Student: Which surface does this binder cover? The target is a DNRLRE domain-containing protein from Larkinella, possibly just one domain of it.

Target: MKCFFKLTTIVLALSLQACMQDHLPITHLVLQPDAAKGQDALFSNGSPNAKYGNEEDLFFSAVHTEKPVPLDPISRSVVQFDLGSIPENSTIQQAYIYLYFNPTSPYRYPGYPGHIGDNAFFIQRTTSLWDESTVTWNTQPQSTTVNQVAVPAATSPTQDYVIDVTKLVQDMVDNKATSYGFFMRHQLEELFKVTFIASSDHPNAALHPKLEINYIAK

Starting binder: DFDFDKDDEEVEKLDKEEVKEGVEYFFKRFGMDIKVKNNSDDDDEVDITFDMNDDGKDSTKEVTISFEDLKELLKELLSLLRKYRNR

Backbone model:
Amino acid sequence: MKCFFKLTTIVLALSLQACMQDHLPITHLVLQPDAAKGQDALFSNGSPNAKYGNEEDLFFSAVHTEKPVPLDPISRSVVQFDLGSIPENSTIQQAYIYLYFNPTSPYRYPGYPGHIGDNAFFIQRTTSLWDESTVTWNTQPQSTTVNQVAVPAATSPTQDYVIDVTKLVQDMVDNKATSYGFFMRHQLEELFKVTFIASSDHPNAALHPKLEINYIAK
Amino acid sequence: DFDFDKDDEEVEKLDKEEVKEGVEYFFKRFGMDIKVKNNSDDDDEVDITFDMNDDGKDSTKEVTISFEDLKELLKELLSLLRKYRNR
Repeated sequence: MKCFFKLTTIVLALSLQACMQDHLPITHLVLQPDAAKGQDALFSNGSPNAKYGNEEDLFFSAVHTEKPVPLDPISRSVVQFDLGSIPENSTIQQAYIYLYFNPTSPYRYPGYPGHIGDNAFFIQRTTSLWDESTVTWNTQPQSTTVNQVAVPAATSPTQDYVIDVTKLVQDMVDNKATSYGFFMRHQLEELFKVTFIASSDHPNAALHPKLEINYIAK
Repeated sequence: DFDFDKDDEEVEKLDKEEVKEGVEYFFKRFGMDIKVKNNSDDDDEVDITFDMNDDGKDSTKEVTISFEDLKELLKELLSLLRKYRNR
């Protein structure tokens, strides 16, 4: 009885060990940097040398006006996260970016609740170097459409966004030398649309851009 | 703060400085800094100055319009905003 009980215990322990060895560990990484570590900026062709990297907003927009002359002002936004802790050759299981509506944006029209127009947008991988303190429309980084995510137009004027960016983050890990975060622009940069997102400079830290990653290190 | 919920009759009652402010603040909400200055040669006119980048080329544009045309511009901008506010 005693030897049979000990043998059964050893077999069960070895079976648990073998099961654990067959199970690749998933690492959970959450990045929600503050102003000191965050890198995000907006830029506009209507102020092509202006620097907006310290703004509480990451808005992007498009409008067409006929007067005083025909104008097509456009703004776009960029955000990046430090992926340096993810080992080379890691497999990204899931990645989600969280972008929060900025309820205190100074760019909102008083009396208007938030997002404007048919504001469907793209999230793309940014492929050239930029810095939030110096980037302008004229120095805006390049992006790629490869694995870009199409985000449908908001159904609420104060909508937050949780977007599957798994393939984009995998591309960033696979191409670290040509990856500089996310680039956001409207799918159609025309008519009248605005998307309001809080930046990492926002006084409410809960609204900072957040990236959640599950990966397997190799 | 400029009240962007004005109708055309309310805009007609605005003075010159209020109309200039409304137009400047409308564009500022898109990250576009324009300046509306009184024309030095004609008190009934304004000069609007703005910078653009069109297809990779910077330009500075200036246009001179009457104050009445500036009021019509403001009405059109507010109408545009109303058109898209309910999306």

Tutor: Mostly loops, around target residues 44–52, 65–73 and 106–117, plus strand residues including V63 and F192. All structures and changes in binding here are predicted, not measured. The best design so far is the parent of each variant.

Student: Binder R29 hydrogen-bonds to the backbone of target P106, N53 to target N45 and N138, and Y84 touches target L191 and F192. How does binding shift with R29Y/N53L/Y84L?

Tutor: Sharply downward, in the prediction. No reliable pose emerges, so lost polar contacts are only a possible cause.

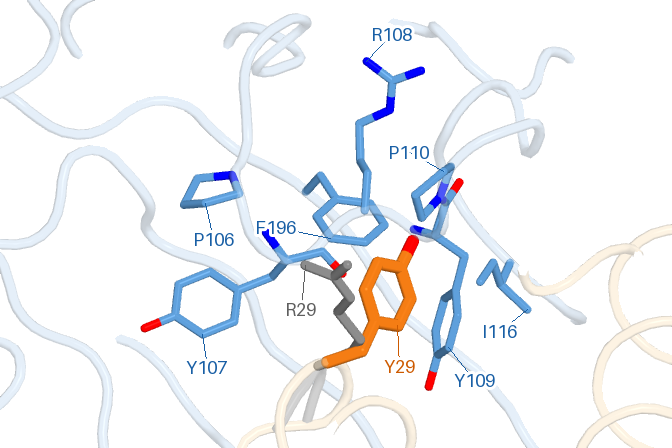
R29Y laid onto the parent's pose near target P106, Y107 and Y109, with the old side chain gray, the new orange and the target blue. In every panel, a dashed line is a polar contact in that particular model; the text follows the consensus of the predictions, so the two can differ.

Student: Binder M32 touches target G46, L71 and P73, and binder L73 meets target K67. What would you anticipate from M32L/L73D?

Tutor: Essentially no predicted change. L32 loses target L71, while D73 keeps K67 and adds P68. Small losses and gains may cancel.

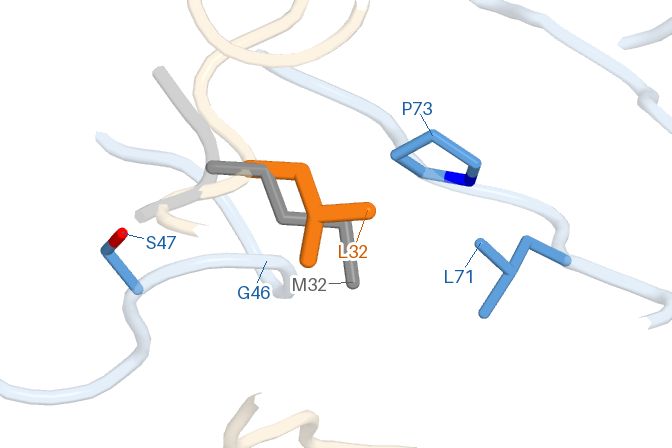
M32L beside target G46, L71 and P73.

Student: Binder F4 rests against target Y109 and P110, while K61 has no steady partner. Would F4Y/K61R be a step backward?

Tutor: More like standing still, as modelled. Y4 adds target Y112 and R61 grazes target V69 and L71, apparently to little effect.

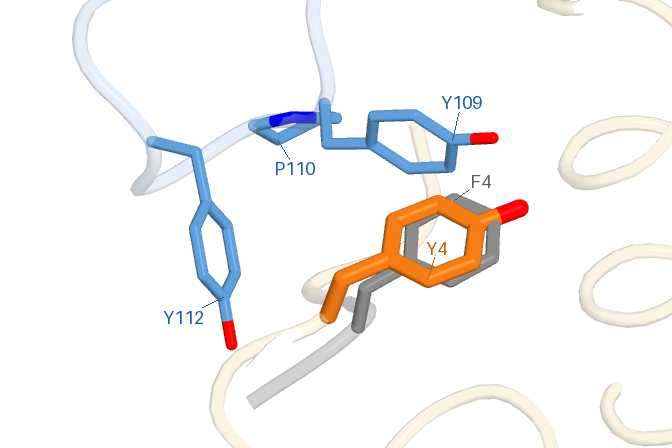
F4Y with target Y109, P110 and Y112.

Student: Binder F27 touches target T65, G31's backbone bonds to target S47 and Y52, and Y84 meets L191 and F192. Does F27I/G31S/Y84E shift binding?

Tutor: Predicted binding stays put. On the target, I27 moves to L71, S31 bonds to S44 and S47 beside Y52, and E84 touches I116 and F192 and bonds to G117's backbone. These contacts may simply replace the old ones.

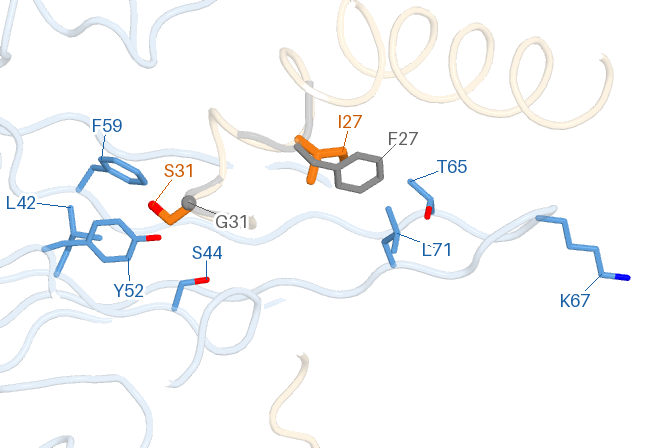
G31S and F27I near target S44, Y52, T65 and L71.

Student: Binder F30, in the second helix, lies against target S61, V63, Y109, F192 and V194, its backbone bonded to S44. What do you expect from F30M?

Tutor: A predicted improvement, making this the parent. M30 keeps target S61, V63 and F192 and adds A62, but gives up the rest. A flexible, nonpolar side chain probably fits these strands more comfortably than a rigid ring.

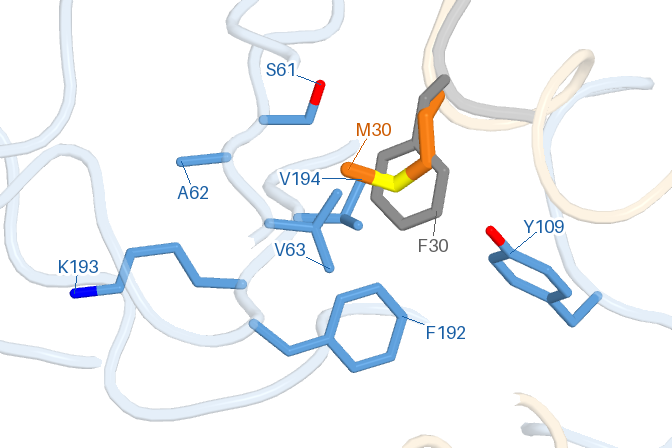
F30M among target S61, A62, V63 and F192.

Student: In this parent, binder G31's backbone bonds to target S44 and S47, and F50 touches target V69 and L71. Is G31A/F50Y a step backward?

Tutor: No, a large predicted step forward, and both mutations carry on. A31 keeps those bonds and adds contact with target Y52 and F59, while Y50 touches L71. The new methyl may fill a small hollow by those rings, though neither mutation is isolated.

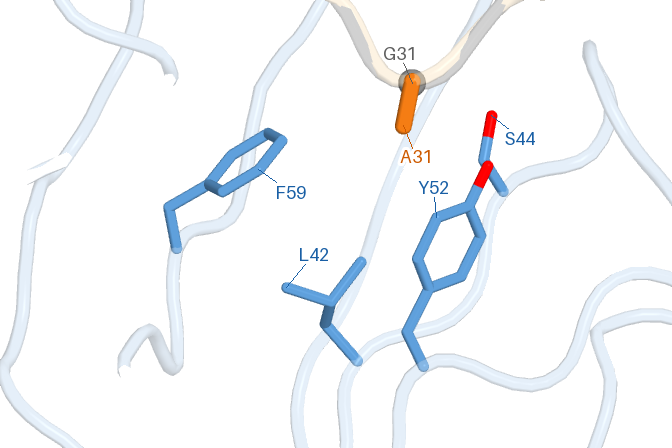
G31A near target S44, Y52 and F59.

Student: Binder F26 touches target Y109 and F192, A31 sits by Y52 and F59, and E76 bonds to target E66's backbone. Which way does F26I/A31L/E76K move binding?

Tutor: Downward, by prediction, so the parent stays. I26 keeps its partners, L31 also reaches target L42 and Y107, and K76 loses the bond. Leucine may crowd the hollow, but the other mutations could be responsible.

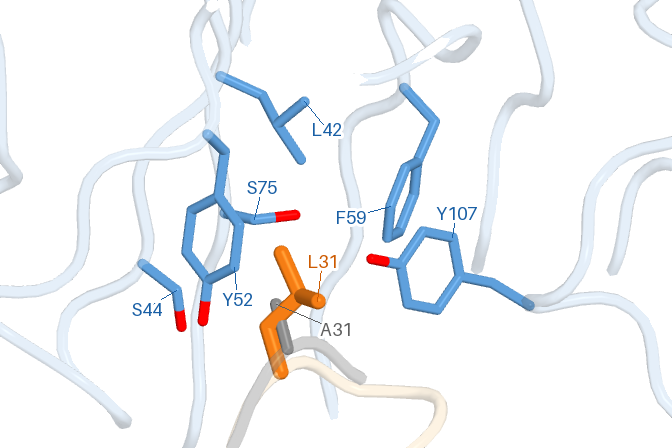
A31L among target L42, Y52, F59 and Y107.

Student: With binder A31 against those same rings and R85 against target Y112, what would A31D/R85Q bring?

Tutor: A predicted decline. D31 gains a hydrogen bond to target Y107, and Q85 still touches Y112. Burying a charge among aromatic rings may cost more than that bond repays.

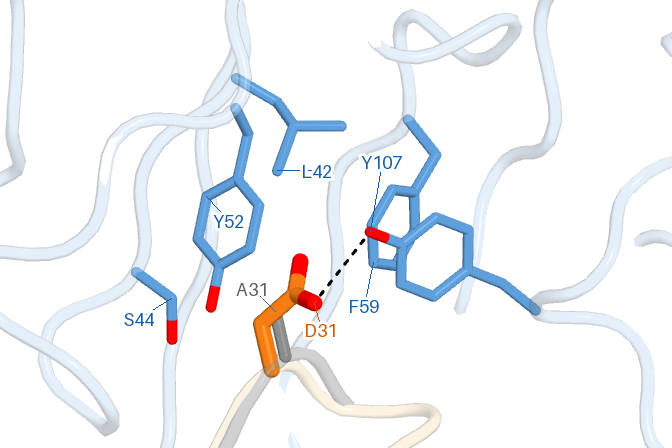
A31D near target Y52, F59 and Y107.

Student: Binder M32 now touches target G46 and P73, and binder D69 meets target P68. Would M32Q/D69I be a setback?

Tutor: Yes, modelled binding worsens. Q32 keeps its neighbours, while I69 has no steady contact. Either a polar amide beside proline or the lost P68 contact could explain it.

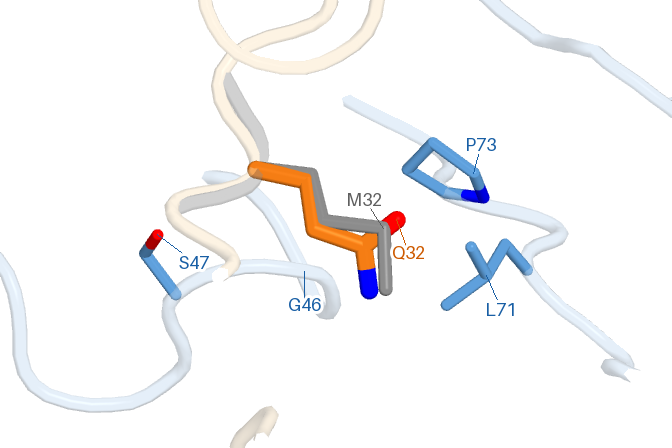
M32Q beside target G46 and P73.

Student: Binder D1 and F2 graze target P110, while F26 lies against Y109 and F192. How does binding respond to D1H/F2M/F26E?

Tutor: It is predicted to fall steeply, with no dependable pose. I suspect the charge replacing a ring between target aromatics, since the other positions hardly touch.

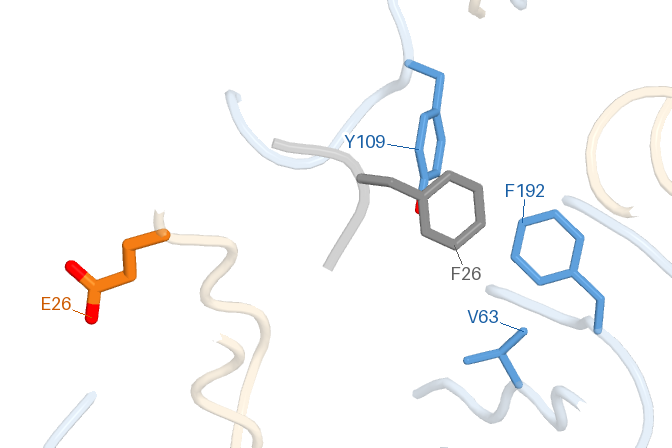
F26E laid onto the parent's pose near target V63, Y109 and F192.

Student: Binder N53 touches target P48 and W137 and hydrogen-bonds to N138. What do you anticipate for N53A?

Tutor: Essentially no computed change. A53 loses target W137 and N138, but keeps P48 and makes a backbone bond with N45. The amide therefore seems dispensable.

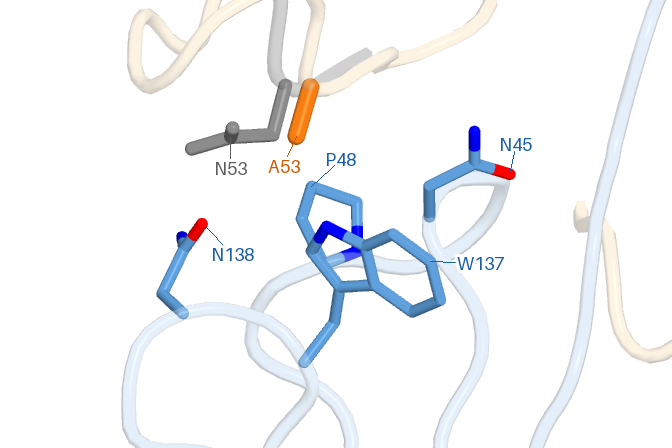
N53A near target N45, P48, W137 and N138.

Student: Binder F2 only brushes target P110. Would F2W set us back?

Tutor: No, predicted binding stands still. W2 just brushes it too, so the larger ring presumably finds nothing more to grip.

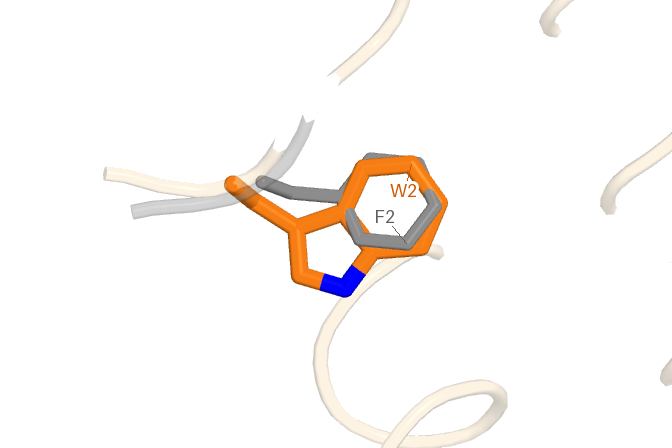
F2W, with no target residue close enough to draw.

Student: Binder D51 touches target P48, and L80 touches target F192. Does D51N/L80K shift anything?

Tutor: Predicted binding holds level. Both contacts survive, and K80 also reaches target V63 and bonds to H64's backbone. Lysine's hydrocarbon stem can probably stand in for leucine.

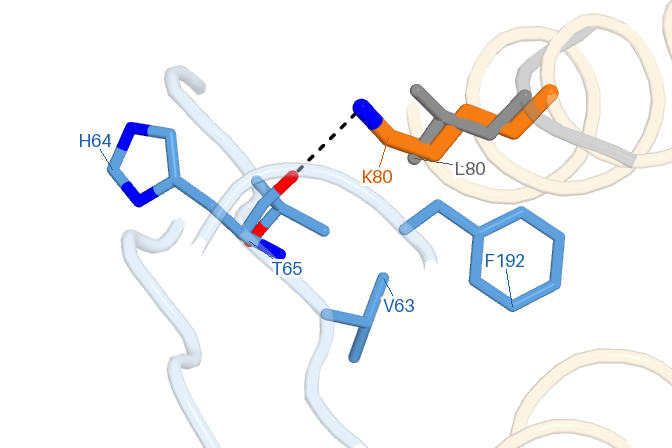
L80K with target V63, H64 and F192.

Student: Binder F26 and L80 share target F192, and R87 grazes target P157. What would F26L/L80F/R87K do?

Tutor: A large decline is predicted. L26 keeps target Y109 but loses F192, which F80 still touches, and K87 bonds to target G117's backbone. Binder M30 also loses target S61 and A62, so disturbed packing around F192 may outweigh the new bond.

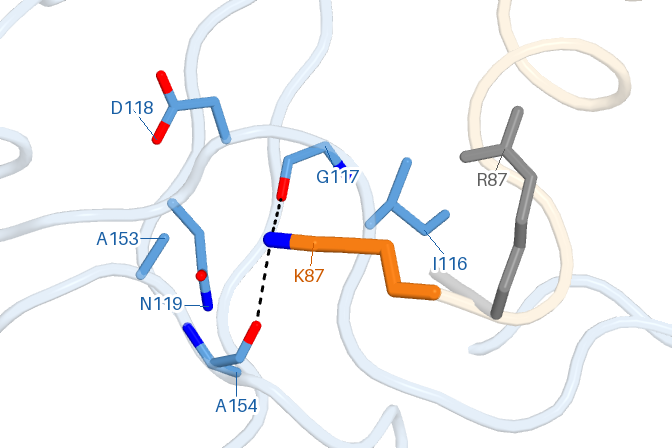
R87K near target I116 and G117.

Student: Binder I34 has no steady contact, D51 meets target P48, and L73 touches target T65 and P68. Is I34L/D51R/L73Y a step backward?

Tutor: No, a predicted step forward, giving a new parent. L34 grazes target L71 and R51 keeps P48. Y73 lies along target T65, P68 and V69, bonding to T65 and V69's backbone. A ring with a polar tip plausibly suits this loop, but credit cannot be separated.

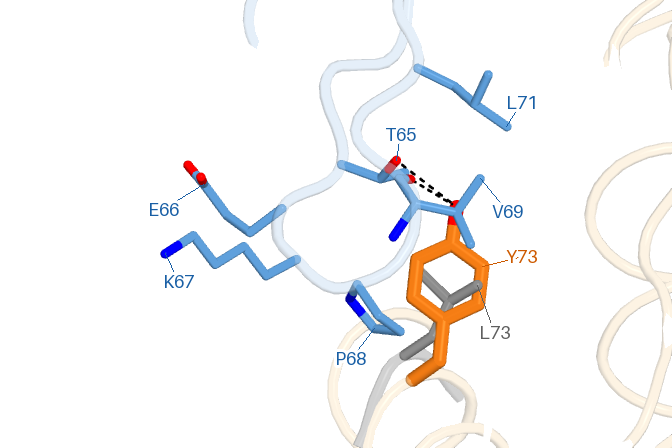
L73Y along target T65, P68 and V69.

Student: Binder M32 touches target G46, L71 and P73, and Y50 covers target V69 and L71. How does M32F/Y50N shift binding?

Tutor: Far downward, in the model. F32 keeps its partners, but N50 scarcely reaches L71. Uncovering that nonpolar patch is a likely cause, though F32's bulk may contribute.

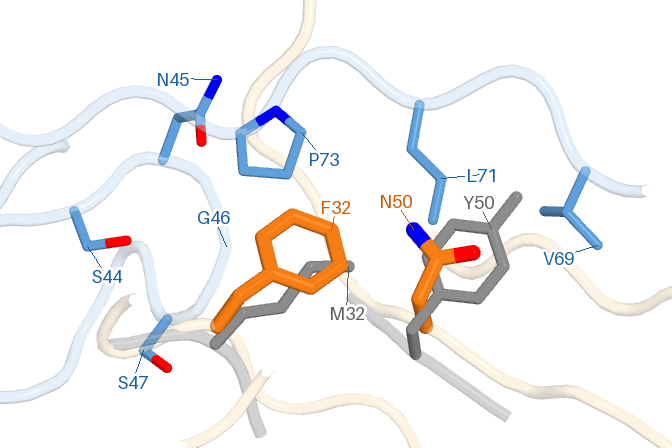
M32F and Y50N near target G46, V69, L71 and P73.

Student: Binder D33's backbone bonds to target S47, Y50 covers that patch, and N53 meets target N45, P48, W137 and N138. What do you expect from D33S/Y50R/N53L?

Tutor: A large predicted decline. S33 keeps its bond, but R50 and L53 have no steady contact. Losing the ring may matter again. Leucine may also fit poorly at 53: alanine is tolerated there, yet both variants carrying N53L fare badly.

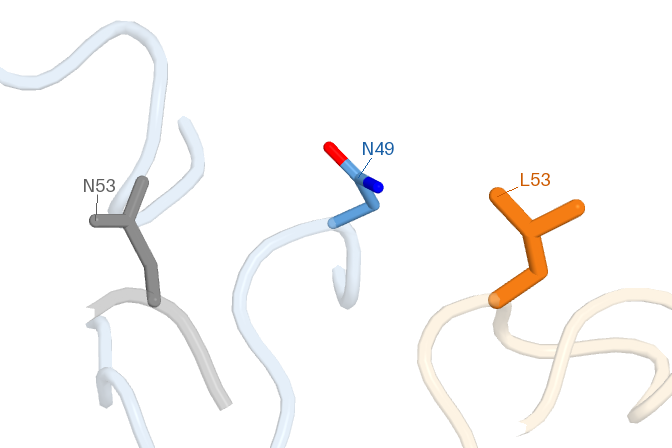
N53L near target N49, with the old binder laid onto the new pose.

Student: Binder I65 touches target P68, and Y73 bonds to target T65 and V69. Would I65R/Y73K be a step backward?

Tutor: More like standing still, by prediction. R65 touches target P68 and V69, while K73 bonds to T65 and the backbones of K67 and V69. This loop may want reach and a hydrogen-bond donor more than a ring.

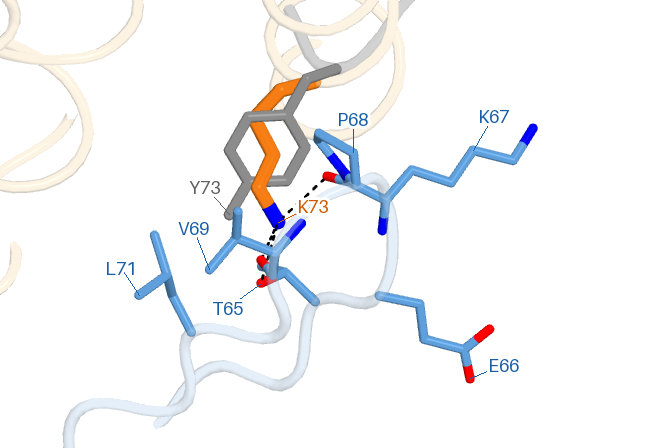
Y73K along target T65, K67, P68 and V69.

Student: Which design comes out best, and what does this target want?

Tutor: The one carrying F30M/G31A/I34L/F50Y/D51R/L73Y, predicted to bind far better than the start, with a confidently modelled interface.

Final binder: DFDFDKDDEEVEKLDKEEVKEGVEYFFKRMAMDLKVKNNSDDDDEVDITYRMNDDGKDSTKEVTISFEDLKEYLKELLSLLRKYRNR

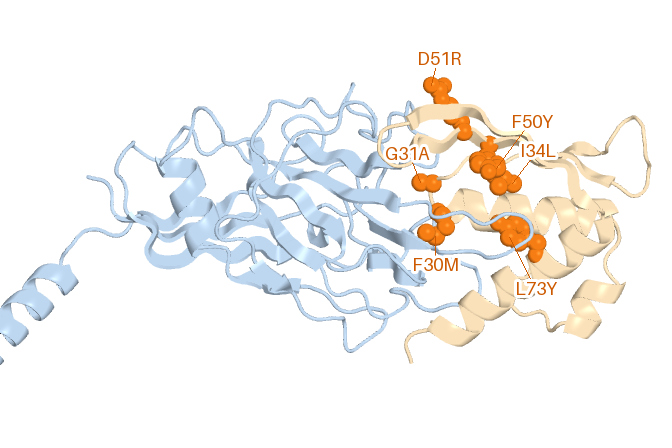
The final complex, target pale blue and binder pale orange, with changed side chains as orange spheres.

Tutor: The predictions favor phenylalanine at binder 26 against target Y109 and F192, methionine at 30 over target S61, A62 and V63, and a small alanine at 31 beside target Y52 and F59. They also favor an aromatic ring at binder 50 over target V69 and L71, and a long hydrogen-bond donor at 73 reaching target T65. Binder 32 seems comfortable as methionine or leucine, and 53 as asparagine or alanine.

They argue against replacing the rings at binder 26 and 50 with non-aromatic residues, against bulk or charge at 31, and against leucine at 53. Only F30M is a gain traced to a single mutation, so most of these preferences are inferred from combinations. Extra contacts alone do not ensure better predicted binding.